Engineer: The target is a TIGR02391 family protein from Actinomycetes, and the sequence shown may be one domain of it.
Target sequence: MGAARRLWLSEHYREAVASAAEALVTHVQARTGRRDLPATSLWQQVFSASDPKEGQARLRWPGDPQDQAVRSMNDGLRQFAPGAQMTIRNTSAHGTDGMTAQDALERLAALSLLARWGDA
Starting binder, a minibinder of 63 residues: MSPLEQAREDLEEVLRDYRENGTKYVSESTANQATVLLIMVRGFLDPDGIPLLTPETARARRQ

Structure prediction before any mutation:
């Protein structure tokens, strides 16, 4: 019984993450008008470091763009949002050569991003 | 409840389980995905929100 429950919960949580990703992509597609872009490409465009060109849009963390915390959040989202989207689709990737969850969490934590979201 | 509010609740549940039980039910990969997604979801639900930057607003922000 324990193994079957563990598998069921693991699948349930993976499905919940996939549904949340879909809701996010739909939201951003509506905000940007870029329903033509698949999810990973959407994240690459909206978080690109370059200024938006004609027909493009960007999402930027609120605050002063010269603030280190704001810059770090923008850089983190640019690197990790496409990667998170790709790994959601590749559910059983044997390769661990890409960025690990631990490495991503350490970089975000070092930039104090999660603490600032939870506190004023 | 909006789709983003539902996503926030679901992602928080995933990460709560990961915090409480480690990798028993939530893999490290799933936890990383949930963390990145939750950051974005909370940003969009914030009243001050994540701004959308177009060529026009990008020029205005530089000034």
All structures here are computed, and each mutation's effect is inferred by comparing a prediction model's interface scores, not measured in a laboratory. The first mutation is D48E, in the loop after the binder's second helix. Does D48E give this binder better affinity for the target than the starting design has?

Analyst: Yes, better predicted affinity, so D48E is carried forward. The contacts don't explain it well. Neither D48 nor E48 has a lasting contact with the target, and both are acids, E48 being slightly longer. The model does show small gains elsewhere: the backbone of binder K24 hydrogen-bonds to target R6, and binder L37 now touches target V17.

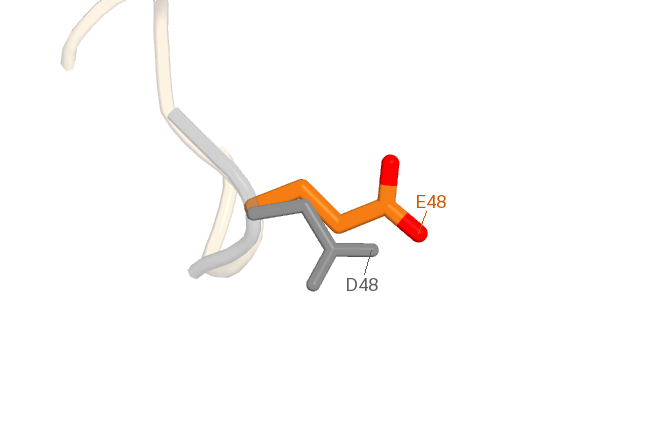
Close-up of D48E, with the old side chain in gray and the new one in orange; target residues are blue in these views, but none is close enough to be drawn here. Each close-up shows one of several predicted models, with close polar atoms joined by dashes; some don't hold up in repeat predictions, and the text doesn't count them.

Engineer: Next is V14W, in the binder's first helix. True or false: relative to the running best, V14W would favor binding to the target.

Analyst: False; it is predicted to disfavor binding strongly. V14 is a compact side chain resting against target Y13 and V17. W14 spreads over target W8, L9, H12 and Y13, and its side chain hydrogen-bonds to the backbone of L9. But binder L11 loses V17, binder E13 loses Y13, and binder D17 trades its hydrogen bond to Y13 for a salt bridge with R5. A likely reason is size: the large aromatic gains contacts of its own while disturbing its neighbors'. V14 stays.

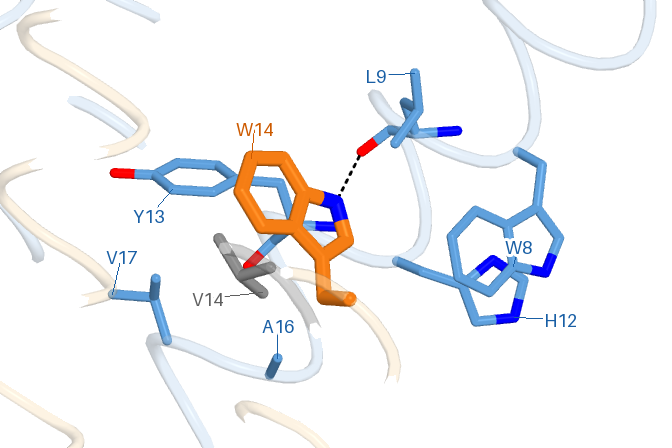
Close-up of V14W beside target residues W8, L9, H12, Y13, A16 and V17.

Engineer: I50E puts an acid in the loop leading to the binder's short strand. What happens to binding of the target when the binder carries I50E?

Analyst: Binding probably deteriorates, by the model's estimate. I50 lies against target L59, R60 and W61, and its backbone hydrogen-bonds to target R31. E50 forms a salt bridge with R31 but gives up that greasy contact. The whole pose shifts too, and binder V36 and L37 lose some of their contacts with the target's helices. One inference is that a single charge pair doesn't repay the lost hydrophobic surface. I50 stays.

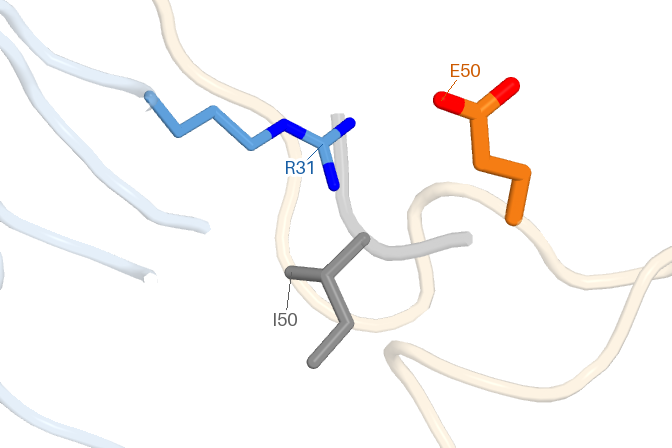
Close-up of I50E near target R31, with the old binder laid onto the new pose.

Engineer: Now a mutant with three changes: E9I in helix 1, N32D in helix 2 and P51Q in the strand. Might the E9I + N32D + P51Q variant be expected to bind the target more poorly?

Analyst: No; it is expected to bind better, and all three mutations are carried forward. Position 9 has no lasting target contact before or after. At position 32, N32 touches target L105, while D32 touches A101. At position 51, the backbone pairing with target R60 survives, and Q51 still meets P62 though its side chain no longer rests on R60. Binder R62 loses its salt bridge with target D51. Nothing here clearly accounts for the gain, and the three mutations can't be credited separately.

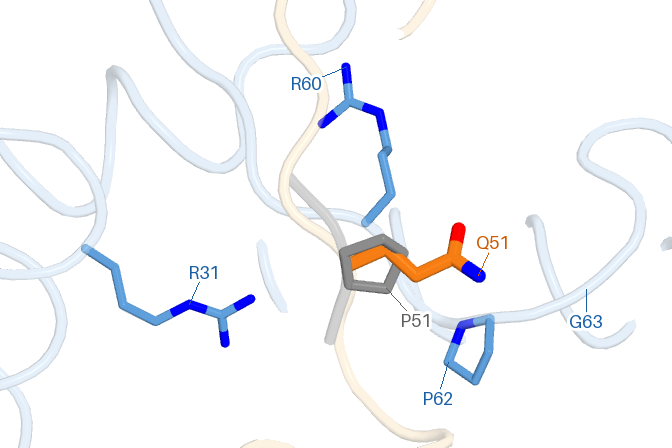
Close-up of P51Q, with target residues R31, R60, P62 and G63.

Engineer: On that new running best, take L4S + L11Y + D32I, two changes in helix 1 and one in helix 2. Does L4S + L11Y + D32I bring about stronger binding than that of the running best?

Analyst: No, binding is predicted to weaken a great deal. L4 sits against target A23, L24 and H27, L11 against V17 and A20, and D32 against A101. For the mutant, the model finds no placement it trusts, so there are no new contacts to read. L4S does replace a greasy side chain with a small polar one on a largely hydrophobic patch, a plausible liability, but this mutant can't say which mutation matters most. None is kept.

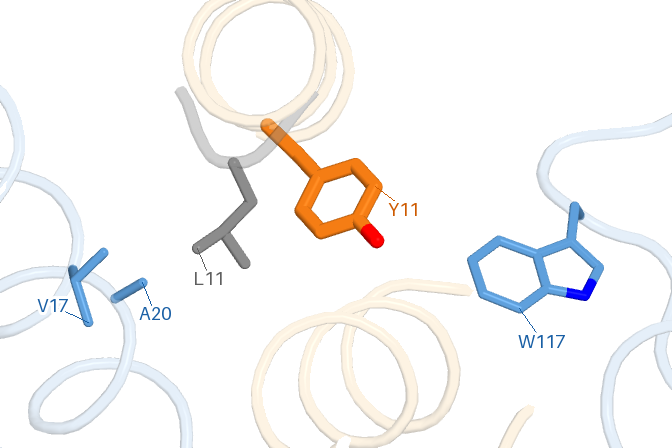
Close-up of L11Y, with the variant laid onto the earlier design's pose, near target V17, A20 and W117.

Engineer: Q33V + L38I + G43V all fall in helix 2. Does this combination give the binder better affinity for the target than the running best has?

Analyst: No, poorer predicted affinity. The side chain of Q33 hydrogen-bonds to target T87, both to its side chain and to its backbone, and also touches I88. V33 keeps I88 and reaches V17, but it can't hydrogen-bond through its side chain, which may be part of the cost. L38 has no lasting contact, and neither does I38. V43 settles against target W61, which G43 only grazed. Elsewhere, the backbone of binder Y25 loses its hydrogen bond to target S10. The mutations came together, so the blame is shared, and the running best stands.

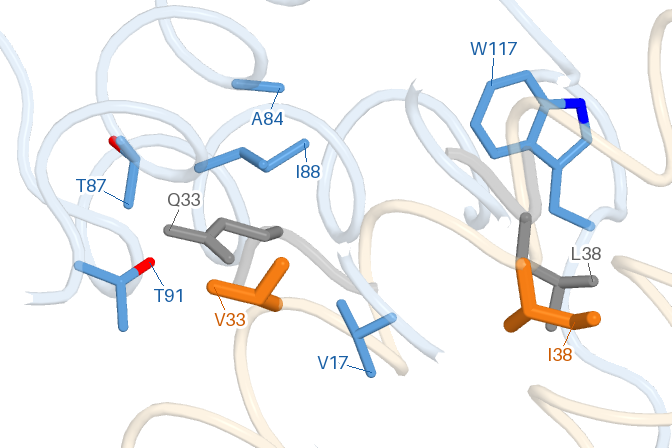
Close-up of Q33V and L38I, with target residues V17, A84, T87, I88, T91 and W117.

Engineer: Y25F + Q51R + P55K touches the loop between the first two helices, the strand and the start of helix 3. True or false: relative to the running best, it would favor binding to the target.

Analyst: False; it is predicted to disfavor binding strongly. Y25 lies on target R6, L9 and Y13, with a backbone hydrogen bond to S10. Q51 pairs with R60 through its backbone, and P55 rests on target P52 and K53. The mutant yields no trustworthy pose. Two of the changes add positive charge near target R60 and K53, so repulsion is a fair suspicion, though no single mutation is isolated. All three are dropped.

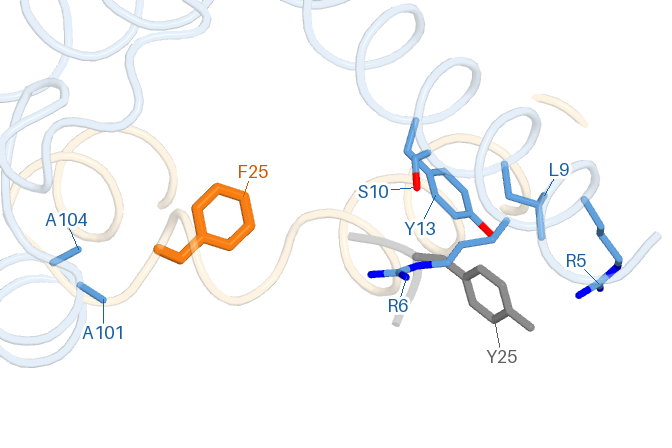
Close-up of Y25F, with the variant laid onto the earlier design's pose, near target R5, R6, L9, S10, Y13, A101 and A104.

Engineer: V36Y enlarges a side chain in the middle of helix 2. What happens to binding of the target when the binder carries V36Y?

Analyst: Binding probably deteriorates, according to the prediction. V36 nestles against target F80 and A84. Y36 keeps both, adds A81 and L108, and its side chain hydrogen-bonds to the backbone of A81. Even so, binder Q33 loses its hydrogen bonds to T87, and D32 loses A101. The likely lesson is that the added bulk costs the neighbors more than it earns. V36 stays.

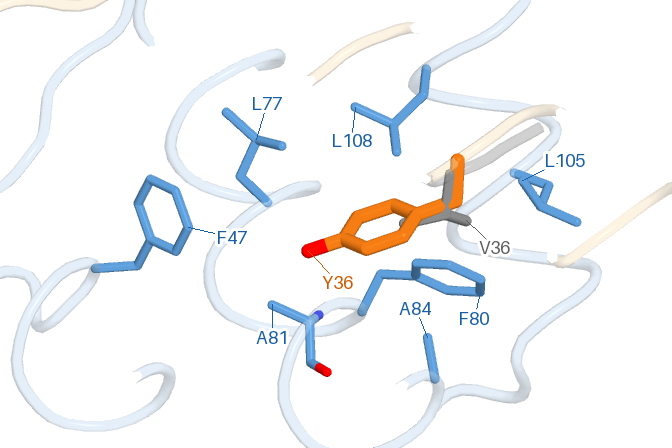
Close-up of V36Y among target residues F47, L77, F80, A81, A84, L105 and L108.

Engineer: The next mutant is E28L + L52K + R59F, spread over helix 2, the strand and helix 3. Might it be expected to bind the target more poorly?

Analyst: Yes, much poorer binding is expected. E28 only skims target A101, R59 has no lasting contact, and L52 sits on target A57. The model offers no reliable pose for the mutant. L52K puts a charge where a greasy side chain met an alanine, which may hurt, but the other two mutations remain possible causes. The running best is unchanged.

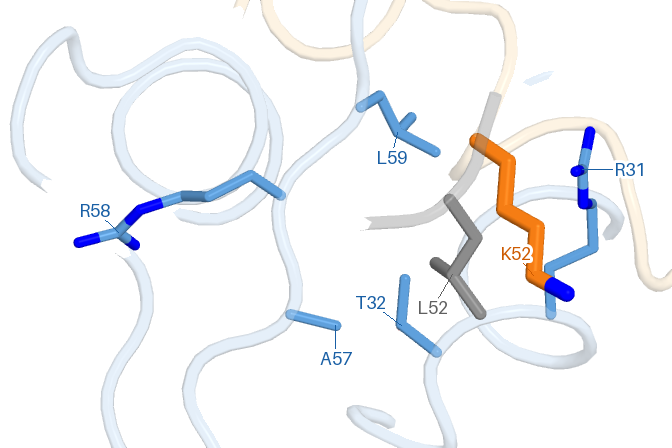
Close-up of L52K, with the variant laid onto the earlier design's pose, near target R31, T32, A57, R58 and L59.

Engineer: L11Y appeared earlier with two companions. Now it stands alone. Does L11Y bring about stronger binding than that of the running best?

Analyst: No, binding is predicted to weaken greatly, so this mutation alone is enough to do harm. Y11 still touches target V17 and A20, as L11 does, and its side chain adds a hydrogen bond to the backbone of A21. Meanwhile binder L4 loses A23, and binder L37 loses V17 and A21. As with V14W, a larger aromatic in helix 1 seems to unsettle the greasy contacts around it. L11 stays.

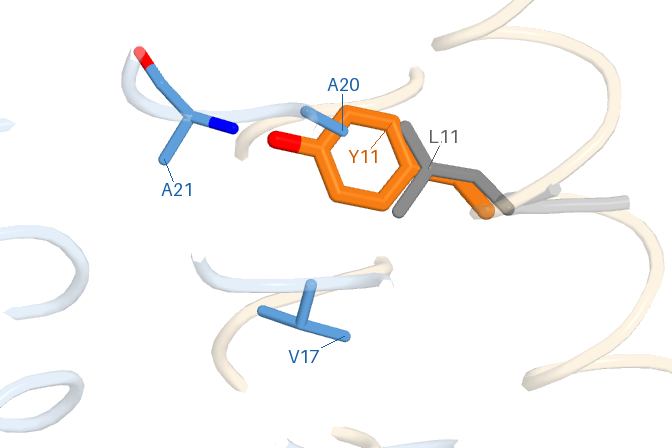
Close-up of L11Y against target V17, A20 and A21.

Engineer: L53E places an acid in the binder's strand. Does L53E give this binder better affinity for the target than the running best has?

Analyst: No, poorer predicted affinity. Position 53 keeps its backbone pairing with target R58 and its contact with P52, R58 and R60. What changes is charge: E53 lies close to target D51, another acid, and repulsion between them is the likeliest cost. Binder R62 regains a salt bridge with D51, but that doesn't rescue the prediction. L53 stays.

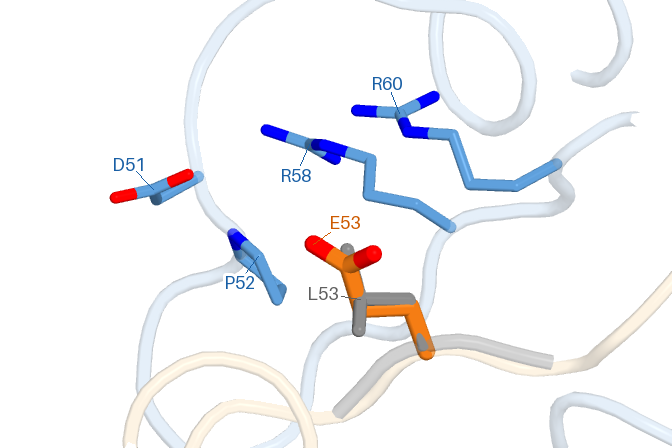
Close-up of L53E near target D51, P52, R58 and R60.

Engineer: Consider E28W + I39S + Q51A, with two changes in helix 2 and one in the strand. True or false: relative to the running best, it would favor binding to the target.

Analyst: False; it is predicted to disfavor binding strongly. I39 rests on target W61 and L108, so I39S strips greasy surface from a hydrophobic contact, a reasonable suspect. E28 makes only a fringe contact with A101, and Q51 holds R60 through its backbone and touches P62. With no dependable pose for the mutant, the three can't be separated. All are dropped.

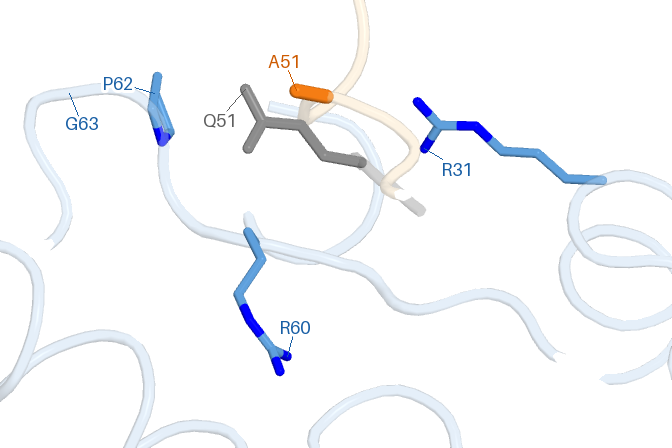
Close-up of Q51A, with target residues R31, R60, P62 and G63.

Engineer: L4Q goes back to the start of helix 1, this time as a single change. What happens to binding of the target when the binder carries L4Q?

Analyst: Binding probably deteriorates badly, on the model's evidence. L4 covers target A23, L24 and H27. Glutamine is similar in length but polar, so it likely pays a price for being buried there. The model can't place this mutant with confidence, so that reading rests on the old contacts alone. It agrees with the poor showing of the mutant containing L4S. L4 stays.

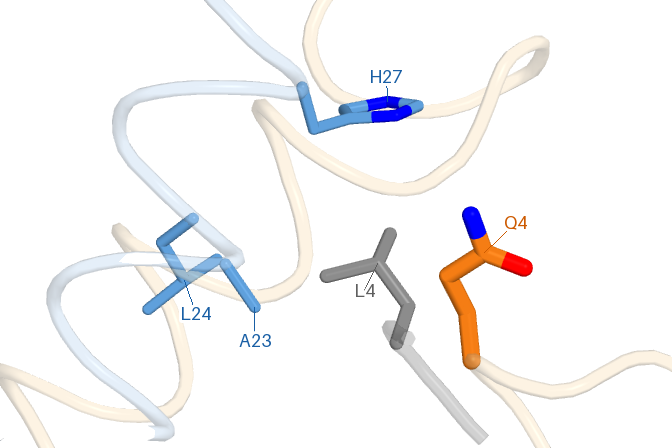
Close-up of L4Q, with the variant laid onto the earlier design's pose, near target A23, L24 and H27.

Engineer: Y25E swaps the loop tyrosine for an acid. Might the Y25E variant be expected to bind the target more poorly?

Analyst: No; predicted binding is similar. E25 gives up target Y13 and the backbone hydrogen bond to S10, but it keeps R6 and L9 and gains a salt bridge with R5. An acid suits this arginine-bearing patch, which probably offsets what the aromatic ring supplied. With no clear gain, the running best keeps Y25.

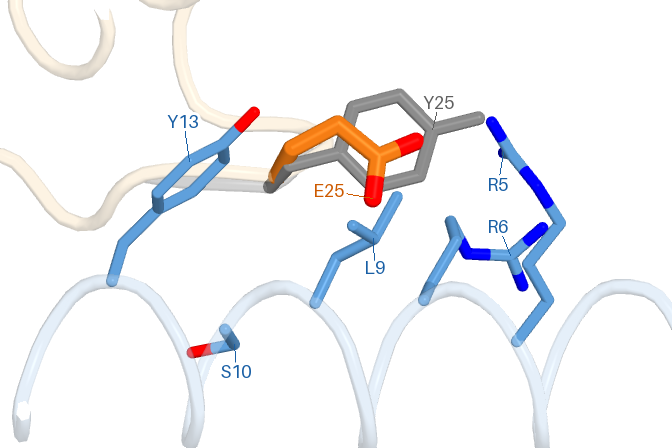
Close-up of Y25E near target R5, R6, L9, S10 and Y13.

Engineer: M40Y changes a residue in helix 2 that faces the target's hydrophobic helices. Does M40Y bring about stronger binding than that of the running best?

Analyst: No, binding is predicted to weaken. M40 reaches target L24, W43, F47, L77 and A81. Y40 keeps L24 and L77 and picks up F80, but loses the rest. Binder Q33 also loses its hydrogen bond to the T87 side chain. A plausible reason is that flexible methionine fits among these greasy residues better than a rigid ring with a polar hydroxyl. M40 stays.

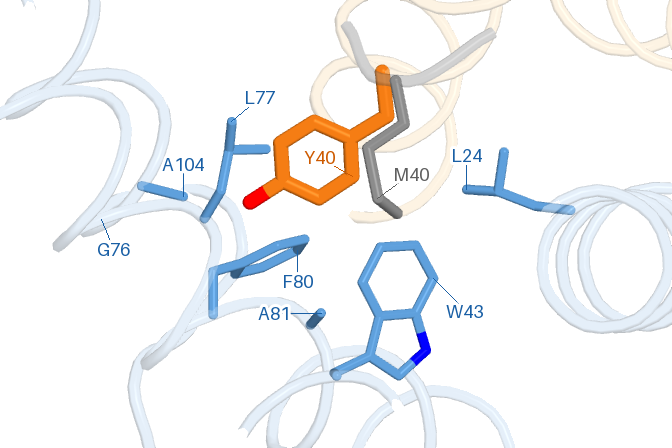
Close-up of M40Y, with target residues L24, W43, G76, L77, F80, A81 and A104.

Engineer: F44L trims an aromatic near the end of helix 2. Does F44L give this binder better affinity for the target than the running best has?

Analyst: Yes, better predicted affinity, and F44L is carried forward. That is surprising from the contacts. F44 spans target L24, H27, V28, R31 and L59, while L44 retains only H27. Binder L4 and L37 also lose some contacts, and the visible gain is a salt bridge between binder R62 and target D51. The side chain stays hydrophobic but smaller; why that helps isn't evident.

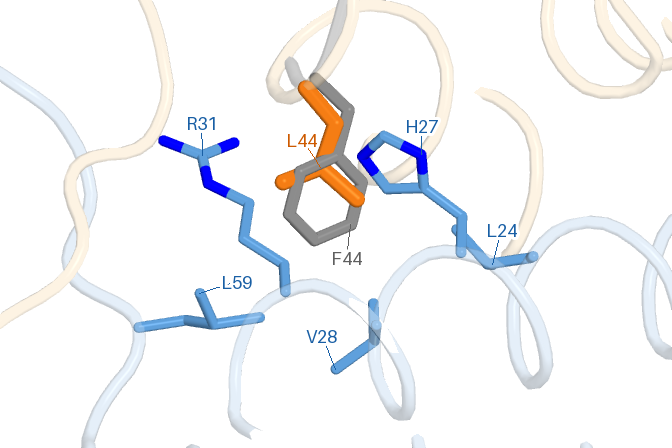
Close-up of F44L, with target residues L24, H27, V28, R31 and L59.

Engineer: With L44 in place, try A7P + L37N + R59Q, one change in each helix. True or false: relative to the running best, it would favor binding to the target.

Analyst: False; it is predicted to disfavor binding strongly. P7 still touches target A20, as A7 does, and position 59 has no lasting contact either way. L37 sits on target A21; N37 instead hydrogen-bonds to the backbone of V17 and touches L24 and P82. The pose shifts, and binder Q33 loses both T87 and I88. A polar side chain replacing a greasy one at 37 may contribute, but the mutations aren't separated. None is kept.

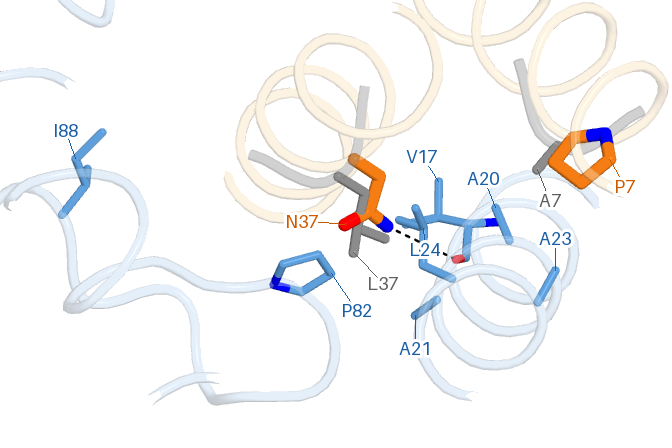
Close-up of L37N and A7P, with target residues V17, A20, A21, A23, L24, P82 and I88.

Engineer: V36K + D46Q + I50L combines a helix 2 change with two in the loop that follows. What happens to binding of the target when the binder carries all three?

Analyst: Binding probably deteriorates sharply, the model suggests. K36 keeps target F80 and A84 and forms a salt bridge with E106, but loses A81. Q46 gains a side-chain hydrogen bond to the backbone of W117, where D46 has no lasting contact. L50 touches R60 instead of L59 and W61. Binder I39 also loses W61, and M40 loses L77. The new polar contacts evidently don't make up for the disturbed hydrophobic ones, though which mutation drives this is unknown. The running best stands.

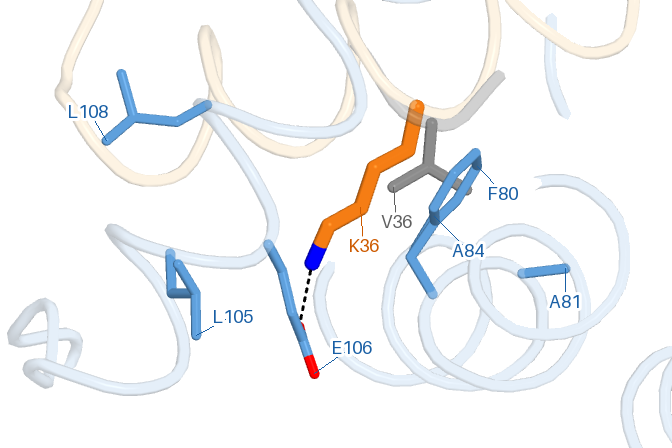
Close-up of V36K near target F80, A81, A84, L105, E106 and L108.

Engineer: D46N tests that loop position alone, with a neutral side chain of similar size. Might the D46N variant be expected to bind the target more poorly?

Analyst: No; predicted binding is similar. Neither D46 nor N46 keeps a lasting contact with the target, so removing the charge probably has little to act on. D46 is retained.

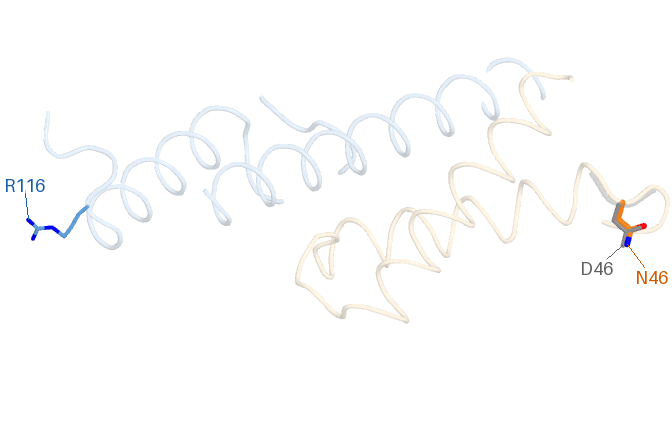
Close-up of D46N near target R116.

Engineer: Which design is the overall best, then?

Analyst: It is the starting design plus D48E, E9I, N32D, P51Q and F44L, and it is predicted to bind far better than the start.
Final sequence: MSPLEQARIDLEEVLRDYRENGTKYVSESTADQATVLLIMVRGLLDPEGIQLLTPETARARRQ

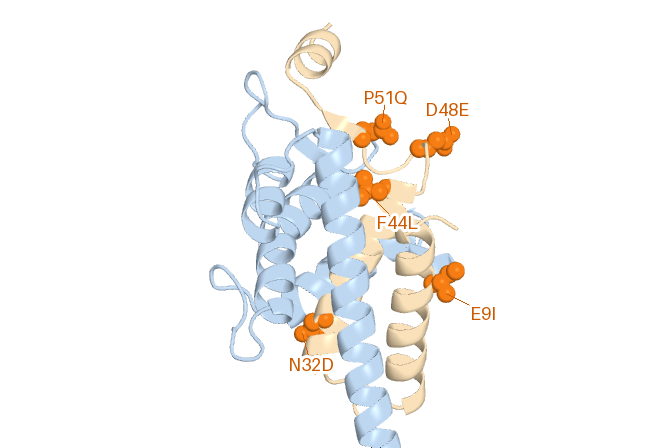
The whole final complex, with the target in pale blue, the binder in pale orange and the side chains that differ from the start as orange spheres.

Engineer: What does this target want from a binder?

Analyst: The predictions favor a greasy, closely fitted face on the first two helices. In helix 1, L4, L11 and V14 meet target residues from Y13 to H27, and they should stay aliphatic and modest in size: L4Q, L11Y and V14W each fare much worse alone. In helix 2, M40 suits the hydrophobic cluster around target L24, W43, F47 and L77, V36 is better left compact, and leucine is preferred to phenylalanine at 44. L37 and I39 also look best left hydrophobic, and Q33 looks worth keeping for its hydrogen bonds to T87, but those three were changed only in combination.

Beyond the helices, I50 should stay hydrophobic against target L59 and W61, and L53 should not become an acid beside D51. Position 25 is more tolerant: tyrosine and glutamate come out level near target R5 and R6. The main things to avoid are polar or charged side chains in greasy contacts, and large aromatics that gain contacts of their own at their neighbors' expense. An added hydrogen bond or salt bridge rarely makes up for either in these predictions. Loop positions 46 and 48 lack direct contacts, so the benefit of D48E remains unexplained. Whether any of these designs truly binds is still unknown.